# Side-chain changes in a helical minibinder against GrlR

The target is GrlR, a negative regulator of type III secretion: MYEGLWTVEFISEMNRTGKGVIILTKDGRLLGGDSGYYYSGTYNIANDNKISGQVLVIRYNPNAMSVLGDKNNFKLYFTGQIDNLHLSATAKTQEMPQYTMKIIANRKADF

The starting design is a minibinder of 65 residues: MTKEEKKKRLKKVMAEAENQVEENFLEAIAEEKNPKEKKELKKILSEFMKEFMEAYQKELKDIDS

Folding the sequences together gives this model.
């Protein structure tokens, strides 16, 4: 239902943003990246268009500025809302749960 | 849509996503001077390409089922 290519923007408390793309698959995988990070994770959709999941974010470019500090990799846990065109979520790490990141994604194409 | 049309769309969309991410990896690899870091970048790219291919193949099987 929500599988496709999505453009994604990350907005941190420090107003640092990252822009990338993700693929959502029919079986609940999330894959993608931006100019500094690779994403690999899973998502689940609840009955009322709630999305949740977890994603491993891997810094592959040593010169990239992190949205959540200067970590090489970390796991994000996210919850939010999704429809056939828009995704809006809040994400946190376990290491710094007091800091939140907003995720905004827009569907570019389905498959 | 026919199965053939679905496969064509899947290939196009997945290739677009893969290309956008891969280009960034390849640029970082080309710019990296430290041999140890360059090797690590190539390993991470290889892992990404493997995960992407596995996801693509799974989607392809779903169309055929």
């Amino acid at each position: 239902m929500y599988e496709g290519l999505w453009t994604v923007e990350f907005i941190s408390e420090m107003n640092r943003t990252g822009k990338g793309v993700i693929i959502l698959t029919k079986d609940g995988r999330l894959l993608g990246g931006d100019s500094g990070y690779y994403y690999s994770g899973t998502y689940n959709i609840a009955n009322d268009n709630k999305i949740s999941g977890q994603v491993l974010v891997i810094r592959y470019n040593p010169n990239a500025m992190s949205v959540l500090g200067d970590k090489n990799n970390f796991k994000l846990y996210f919850t939010g809302q999704i429809d056939n065109l828009h995704l809006s979520a809040t994400a946190k790490t376990q290491e710094m749960p007091q800091y939140t990141m907003k995720i905004i994604a827009n569907r570019k194409a389905d498959f | 849509m026919t199965k053939e049309e679905k496969k064509k769309r899947l290939k196009k969309v997945m290739a677009e996503a893969e290309n956008q991410v891969e280009e960034n990896f390849l640029e970082a690899i080309a710019e990296e001077k430290n041999p140890k870091e360059k090797k690590e970048l190539k390993k991470i790219l290889s892992e990404f390409m493997k995960e992407f291919m596995e996801a693509y193949q799974k989607e392809l099987k779903d169309i055929d089922s």

Two binder helices lie across a sheet that carries target Val21, Ile23, Leu31 and Tyr38. Target Tyr60, in a loop, flanks the site on one side, and the C-terminal Phe111 flanks it on the other. All structures and binding outcomes described here are computed predictions, not measurements.

Each trial changes the parent sequence, meaning the best binder design so far, and its changes are carried forward only where stated.

## The margins of the site

Trial 1 changes Ala28, which rests on target Tyr60, to Asn. Following this change, predicted binding is essentially unaltered. Asn28 keeps that contact and hydrogen-bonds to target Asn61 and the Ser35 backbone, but these bonds may only repay the cost of displacing water.

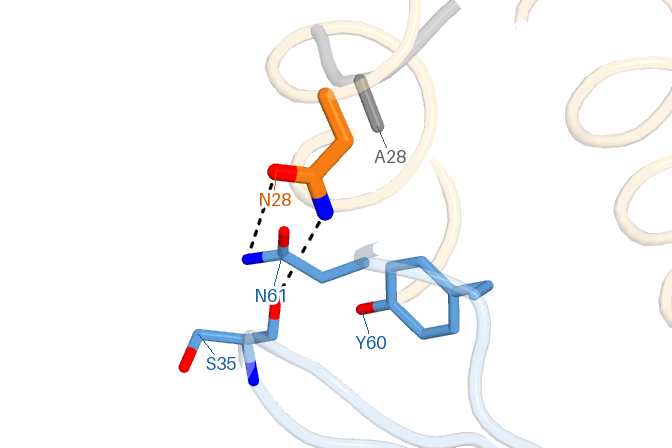
Ala28 to Asn, with the old side chain in gray, the new one in orange, and target Ser35, Tyr60 and Asn61 in blue. Here and below, any dashes link polar atoms that lie close in one sampled model; only those that persist from model to model count as bonds in the text.

Trial 2 changes Lys50, which has no persistent target contact, to Glu. The variant is predicted to be on par with the parent sequence. Glu50 also finds no partner, which probably explains why the charge reversal is tolerated.

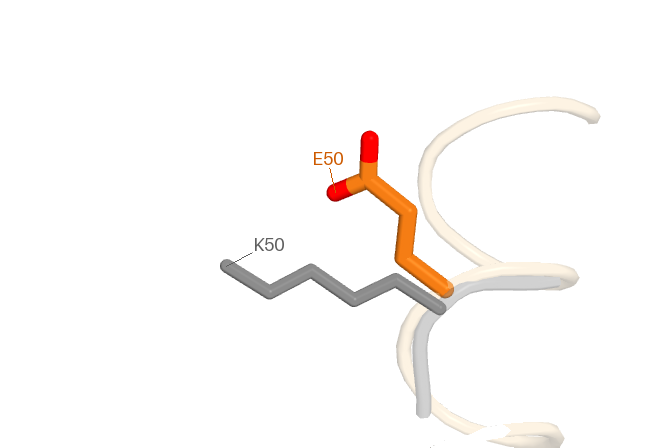
Lys50 to Glu, with no target residue near enough to draw.

## Across the sheet from Phe111 to Tyr60 of GrlR

Trial 3 combines Met14 to Ile, Glu47 to Lys and Glu59 to Asp. Met14 contacts target Ile23 and Phe111, Glu47 grazes target Tyr38, and Glu59 lies against target Thr25 and Phe111 while hydrogen-bonding to the Lys26 backbone. These changes are expected to render the binder far less potent. No reliable bound structure emerges, and the loss cannot be assigned to any single change.

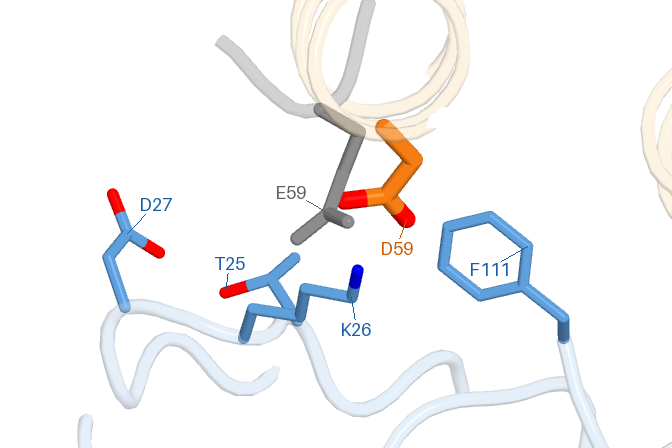
Glu59 to Asp, beside target Thr25, Lys26, Asp27 and Phe111.

Trial 4 changes Leu10 to Met and Phe52 to Met, replacing residues that touch target Phe111 and Ile23, respectively. In comparison to the parent sequence, the variant shows a large loss of predicted affinity. Its placement on the target is uncertain, so contacts offer no explanation.

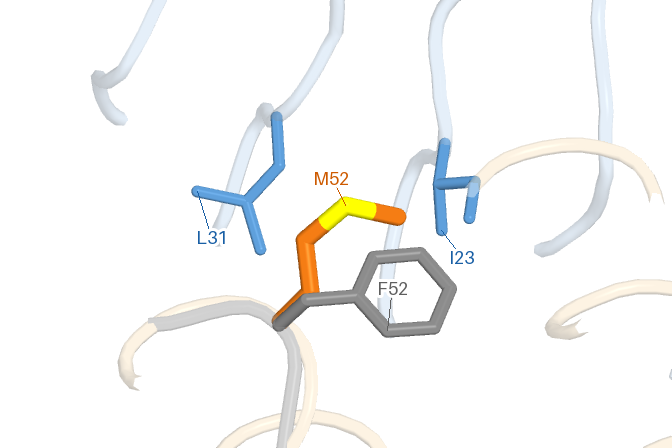
Phe52 to Met, beside target Ile23 and Leu31.

Trial 5 changes Phe25, which lies against target Tyr38 and Tyr60, to Met. Computed affinity is higher, and this variant becomes the parent sequence. Met25 touches the same tyrosines, and its flexible chain may fit against them more easily than a rigid ring does.

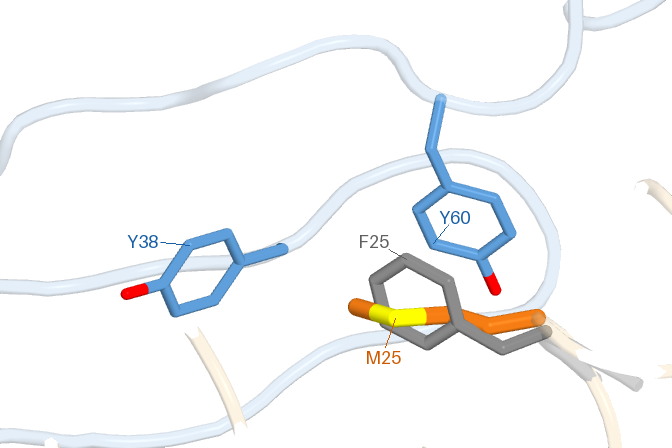
Phe25 to Met, beside target Tyr38 and Tyr60.

Trial 6 changes Ala28 to Gln and Ile44 to Met, at positions that meet target Tyr60 from different helices. Following these changes, predicted binding is enhanced, and both are carried forward. Met44 stays on target Tyr60, while Gln28 also reaches target Asn61. The longer side chains may cover this loop better, despite some contacts lost elsewhere, but their contributions cannot be separated.

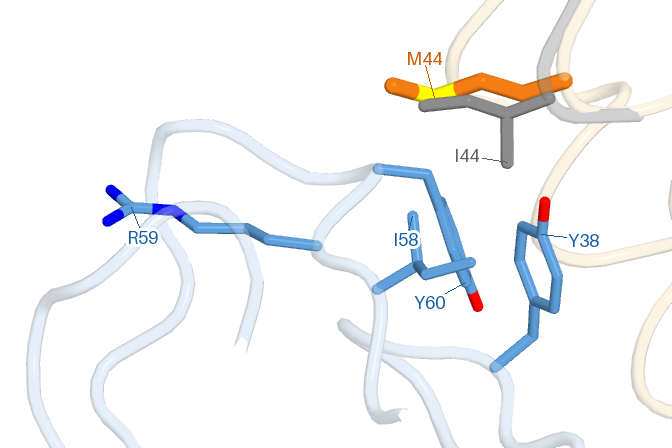
Ile44 to Met, beside target Tyr38, Ile58, Arg59 and Tyr60.

## The central strands and the target's C-terminus

Trial 7 changes Phe52 to Leu and Glu54 to Asp. In the parent sequence, Phe52 covers target Ile23 and Leu31, and Glu54 only brushes target Arg29. The variant is predicted to be a poorer binder. Asp54 forms a salt bridge with target Arg29, but Leu52 leaves target Ile23 and scarcely reaches Leu31, suggesting that lost packing outweighs the new ion pair.

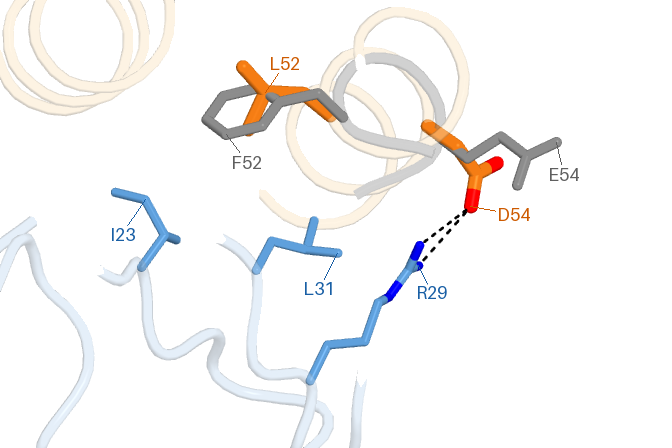
Phe52 to Leu and Glu54 to Asp, beside target Ile23, Arg29 and Leu31.

Trial 8 changes Arg9 to Ser and Gln20 to Met. Arg9 holds target Asp110 through a salt bridge and a hydrogen bond to its backbone, and leans on Phe111; Gln20 touches target Val21. The pair is expected to make the binder much less potent. Met20 retains its contact, whereas Ser9 hardly reaches either former partner, so the loss of arginine's charge and length is the likelier cause.

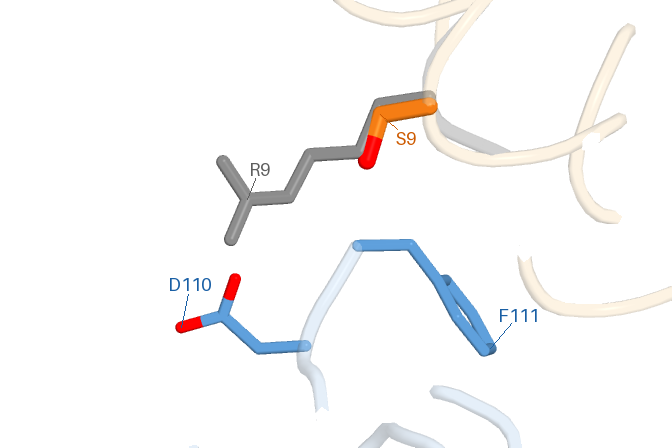
Arg9 to Ser, beside target Asp110 and Phe111.

Trial 9 changes Val13 to Leu and Glu54 to Arg. Val13 sits among target Leu5, Ala109 and Phe111, while Glu54 grazes target Arg29. Compared with the parent sequence, the variant shows a large loss of modelled affinity. No dependable binding geometry is found. Crowding at position 13 and repulsion from target Arg29 are both plausible causes.

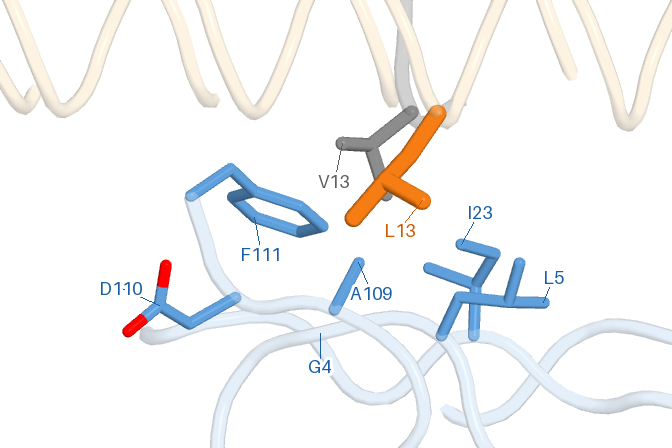
Val13 to Leu, with the variant laid onto the earlier design's pose, near target Leu5, Ile23, Ala109 and Phe111.

Trial 10 makes Phe52 to Leu alone, removing the ring that covers target Ile23 and Leu31. Predicted affinity is far lower. Leu52 again makes only a glancing contact with target Leu31, which suggests that the ring is needed to span this hydrophobic patch. The milder loss in trial 7 may reflect partial compensation by Asp54.

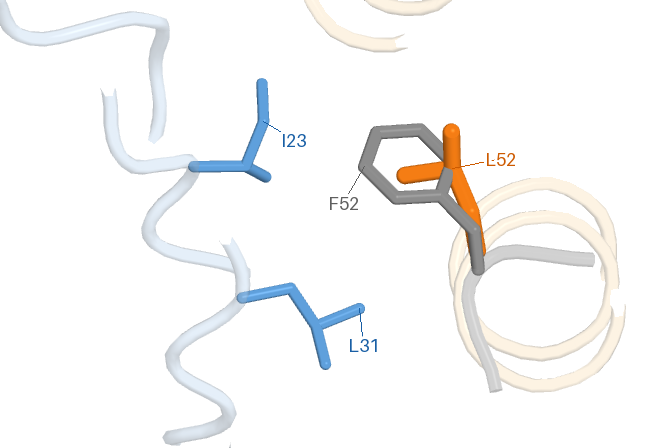
Phe52 to Leu, beside target Ile23 and Leu31.

Trial 11 changes Val13 to Ile and Glu47 to Tyr. The valine contacts target Leu5, Ala109 and Phe111, and the glutamate skims target Tyr38. Following these changes, predicted binding is greatly reduced. Ile13 keeps the same neighbours and Tyr47 settles against target Tyr38, so the contacts do not explain the loss, although position 13 may lack room for another carbon.

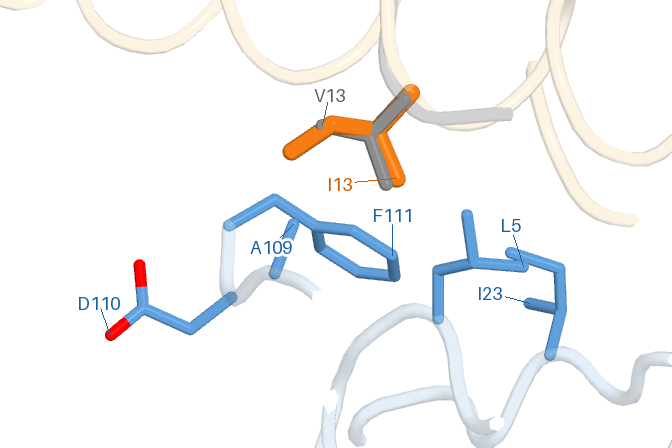
Val13 to Ile, near target Leu5, Ile23, Ala109 and Phe111.

Trial 12 changes Met14, which rests on target Ile23 and Phe111, to Gln. The variant is predicted to be a much poorer binder. Gln14 scarcely engages either residue, and binder Arg9 loses its hydrogen bond to the target Asp110 backbone. A polar amide probably suits this hydrophobic surface poorly, even at a similar length.

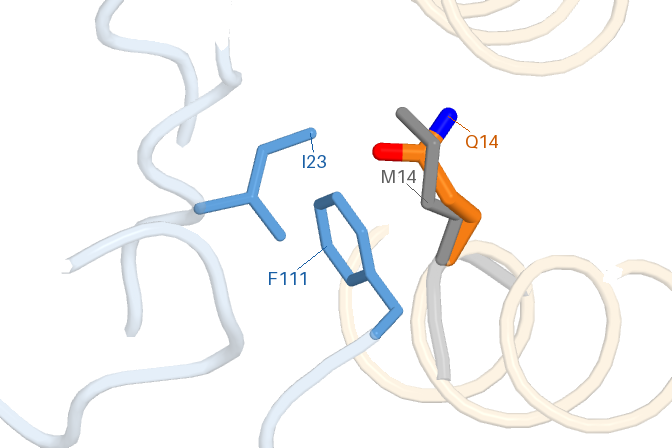
Met14 to Gln, beside target Ile23 and Phe111.

## Around target Tyr38

Trial 13 combines Met25 to Phe, Gln28 to Gly and Met53 to Leu. Met25 touches target Tyr38 and Tyr60, Gln28 touches target Tyr60 and Asn61, and Met53 has no lasting target contact. Together, the changes are expected to render the binder far less potent. Phe25 keeps both tyrosines, Gly28 has little contact with the loop, and Leu53 remains unengaged. Reversing trial 5 probably contributes, and glycine may both remove packing and destabilize the helix.

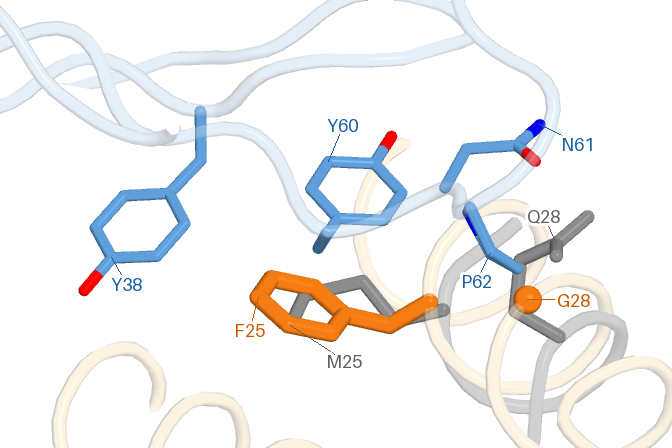
Met25 to Phe and Gln28 to Gly, beside target Tyr38, Tyr60, Asn61 and Pro62.

Trial 14 changes Phe48, which leans on target Tyr38, to Ile. In comparison to the parent sequence, the variant shows no appreciable change in predicted affinity. Ile48 preserves this contact while neighbouring contacts shift, suggesting that an aliphatic side chain can serve here as well as a ring.

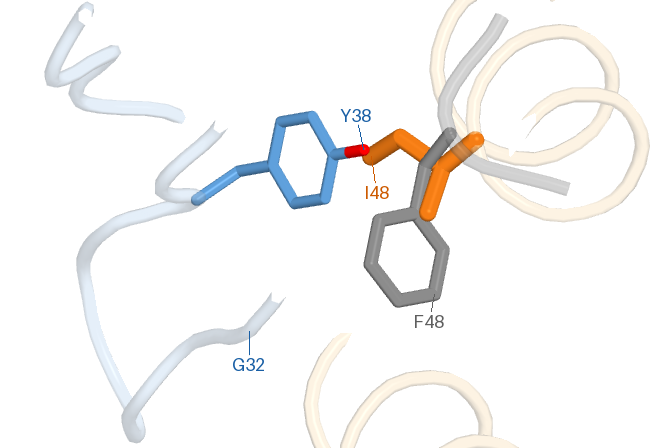
Phe48 to Ile, beside target Gly32 and Tyr38.

## The surfaces around target Ile23 and Arg29

Trial 15 changes Val13, nestled against target Leu5, Ala109 and Phe111, to Met. Computed affinity is far lower. Met13 additionally reaches target Asp110, but binder Met14 loses target Phe111 and binder Glu16 loses target Leu5. Extra bulk seems to displace neighbouring side chains, consistent with the trials containing Leu13 and Ile13.

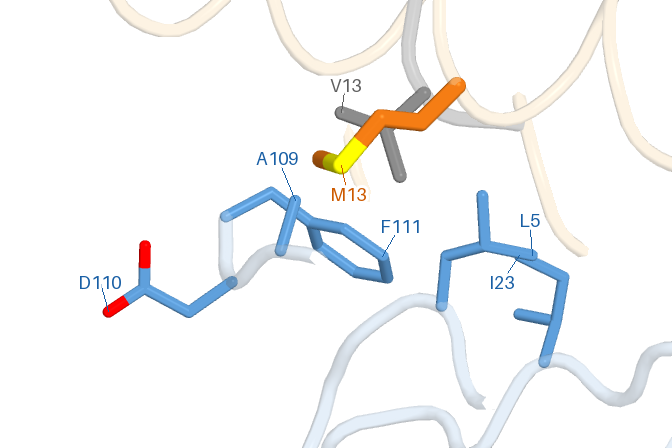
Val13 to Met, near target Leu5, Ala109, Asp110 and Phe111.

Trial 16 changes Met14, on target Ile23 and Phe111, to Tyr. Following this change, predicted binding is sharply reduced. Tyr14 keeps both partners, but binder Arg9, Val13 and Glu59 lose interactions with the target's C-terminal residues. The ring with its polar hydroxyl may be difficult to accommodate there.

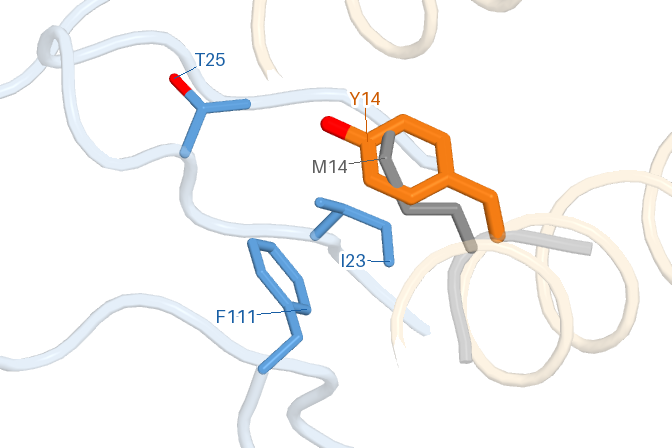
Met14 to Tyr, beside target Ile23, Thr25 and Phe111.

Trial 17 combines Gln20 to Phe, Lys42 to Arg and Glu51 to Gln. Gln20 touches target Val21, Lys42 has no stable target contact, and Glu51 hydrogen-bonds to target Arg29 and Ser40. The changes are expected to render the binder more potent, and all three enter the parent sequence. Phe20 spans target Val21 and Asp34, Gln51 hydrogen-bonds to target Arg29 and Ser40, and Arg42 remains unengaged. Broader packing and a well-placed amide may both help, but neither is tested alone.

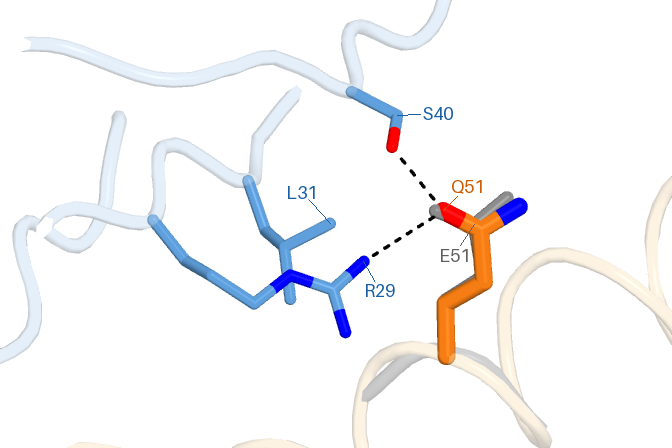
Glu51 to Gln, beside target Arg29, Leu31 and Ser40.

Trial 18 changes Glu47 to Ile and Phe52 to Leu. Glu47 brushes target Tyr38, while Phe52 covers target Ile23 and Leu31. Relative to the parent sequence, the variant shows a large loss of predicted affinity. Both new side chains make only marginal contact, and the uncovered hydrophobic patch is the probable cause, as in trial 10.

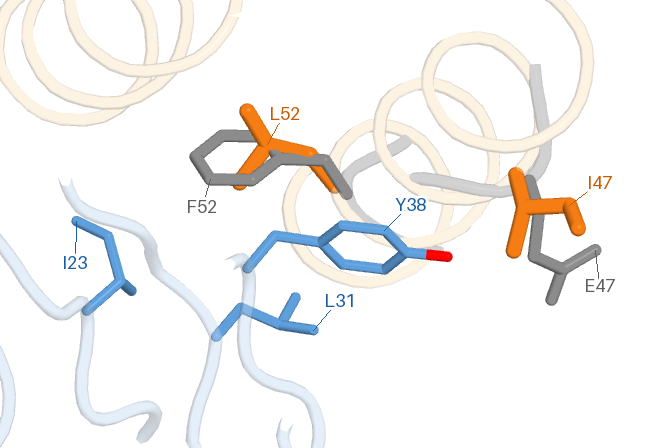
Phe52 to Leu and Glu47 to Ile, beside target Ile23, Leu31 and Tyr38.

Trial 19 changes Met14 to Phe and Met49 to Lys. Met14 contacts target Ile23 and Phe111, whereas Met49 has no regular partner on the target. Computed affinity is similar to that of the parent sequence, which is retained. Phe14 keeps both contacts and Lys49 gains none. The contrast with Tyr14 suggests that polarity matters more than ring size here, although the parent sequences differ and Lys49 could contribute.

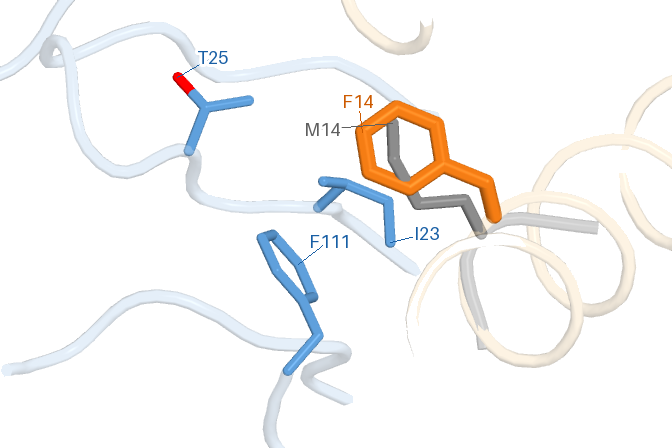
Met14 to Phe, beside target Ile23, Thr25 and Phe111.

## The interface as a whole

The best design comes from trial 17 and is predicted to bind far better than the starting design. It carries Gln20 to Phe, Phe25 to Met, Ala28 to Gln, Lys42 to Arg, Ile44 to Met and Glu51 to Gln.

Its sequence is: MTKEEKKKRLKKVMAEAENFVEENMLEQIAEEKNPKEKKELRKMLSEFMKQFMEAYQKELKDIDS

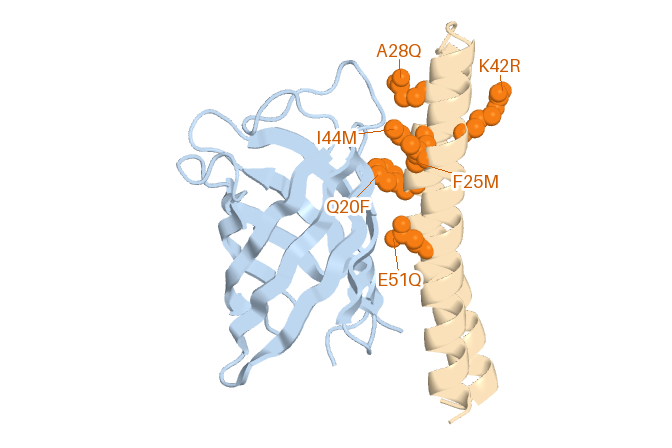
The final complex, with the target in pale blue, the binder in pale orange, and side chains that differ from the start as orange spheres.

The predictions favor a closely fitted hydrophobic core: a small valine at binder position 13 against target Leu5, Ala109 and Phe111, a nonpolar Met or Phe at 14 against target Ile23 and Phe111, and Phe at 52 across target Ile23 and Leu31. Near target Tyr38 and Tyr60, they prefer Met to Phe at 25 and accept either Phe or Ile at 48.

On the evidence of combined changes, they also favor Arg9 paired with target Asp110, Gln28 and Met44 on the target Tyr60 loop, Phe20 over target Val21 and Asp34, and Gln51 beside target Arg29 and Ser40. They argue against enlarging position 13, placing a polar group at 14 or shrinking 52, and, less directly, against stripping back the side chains at 9 and 28.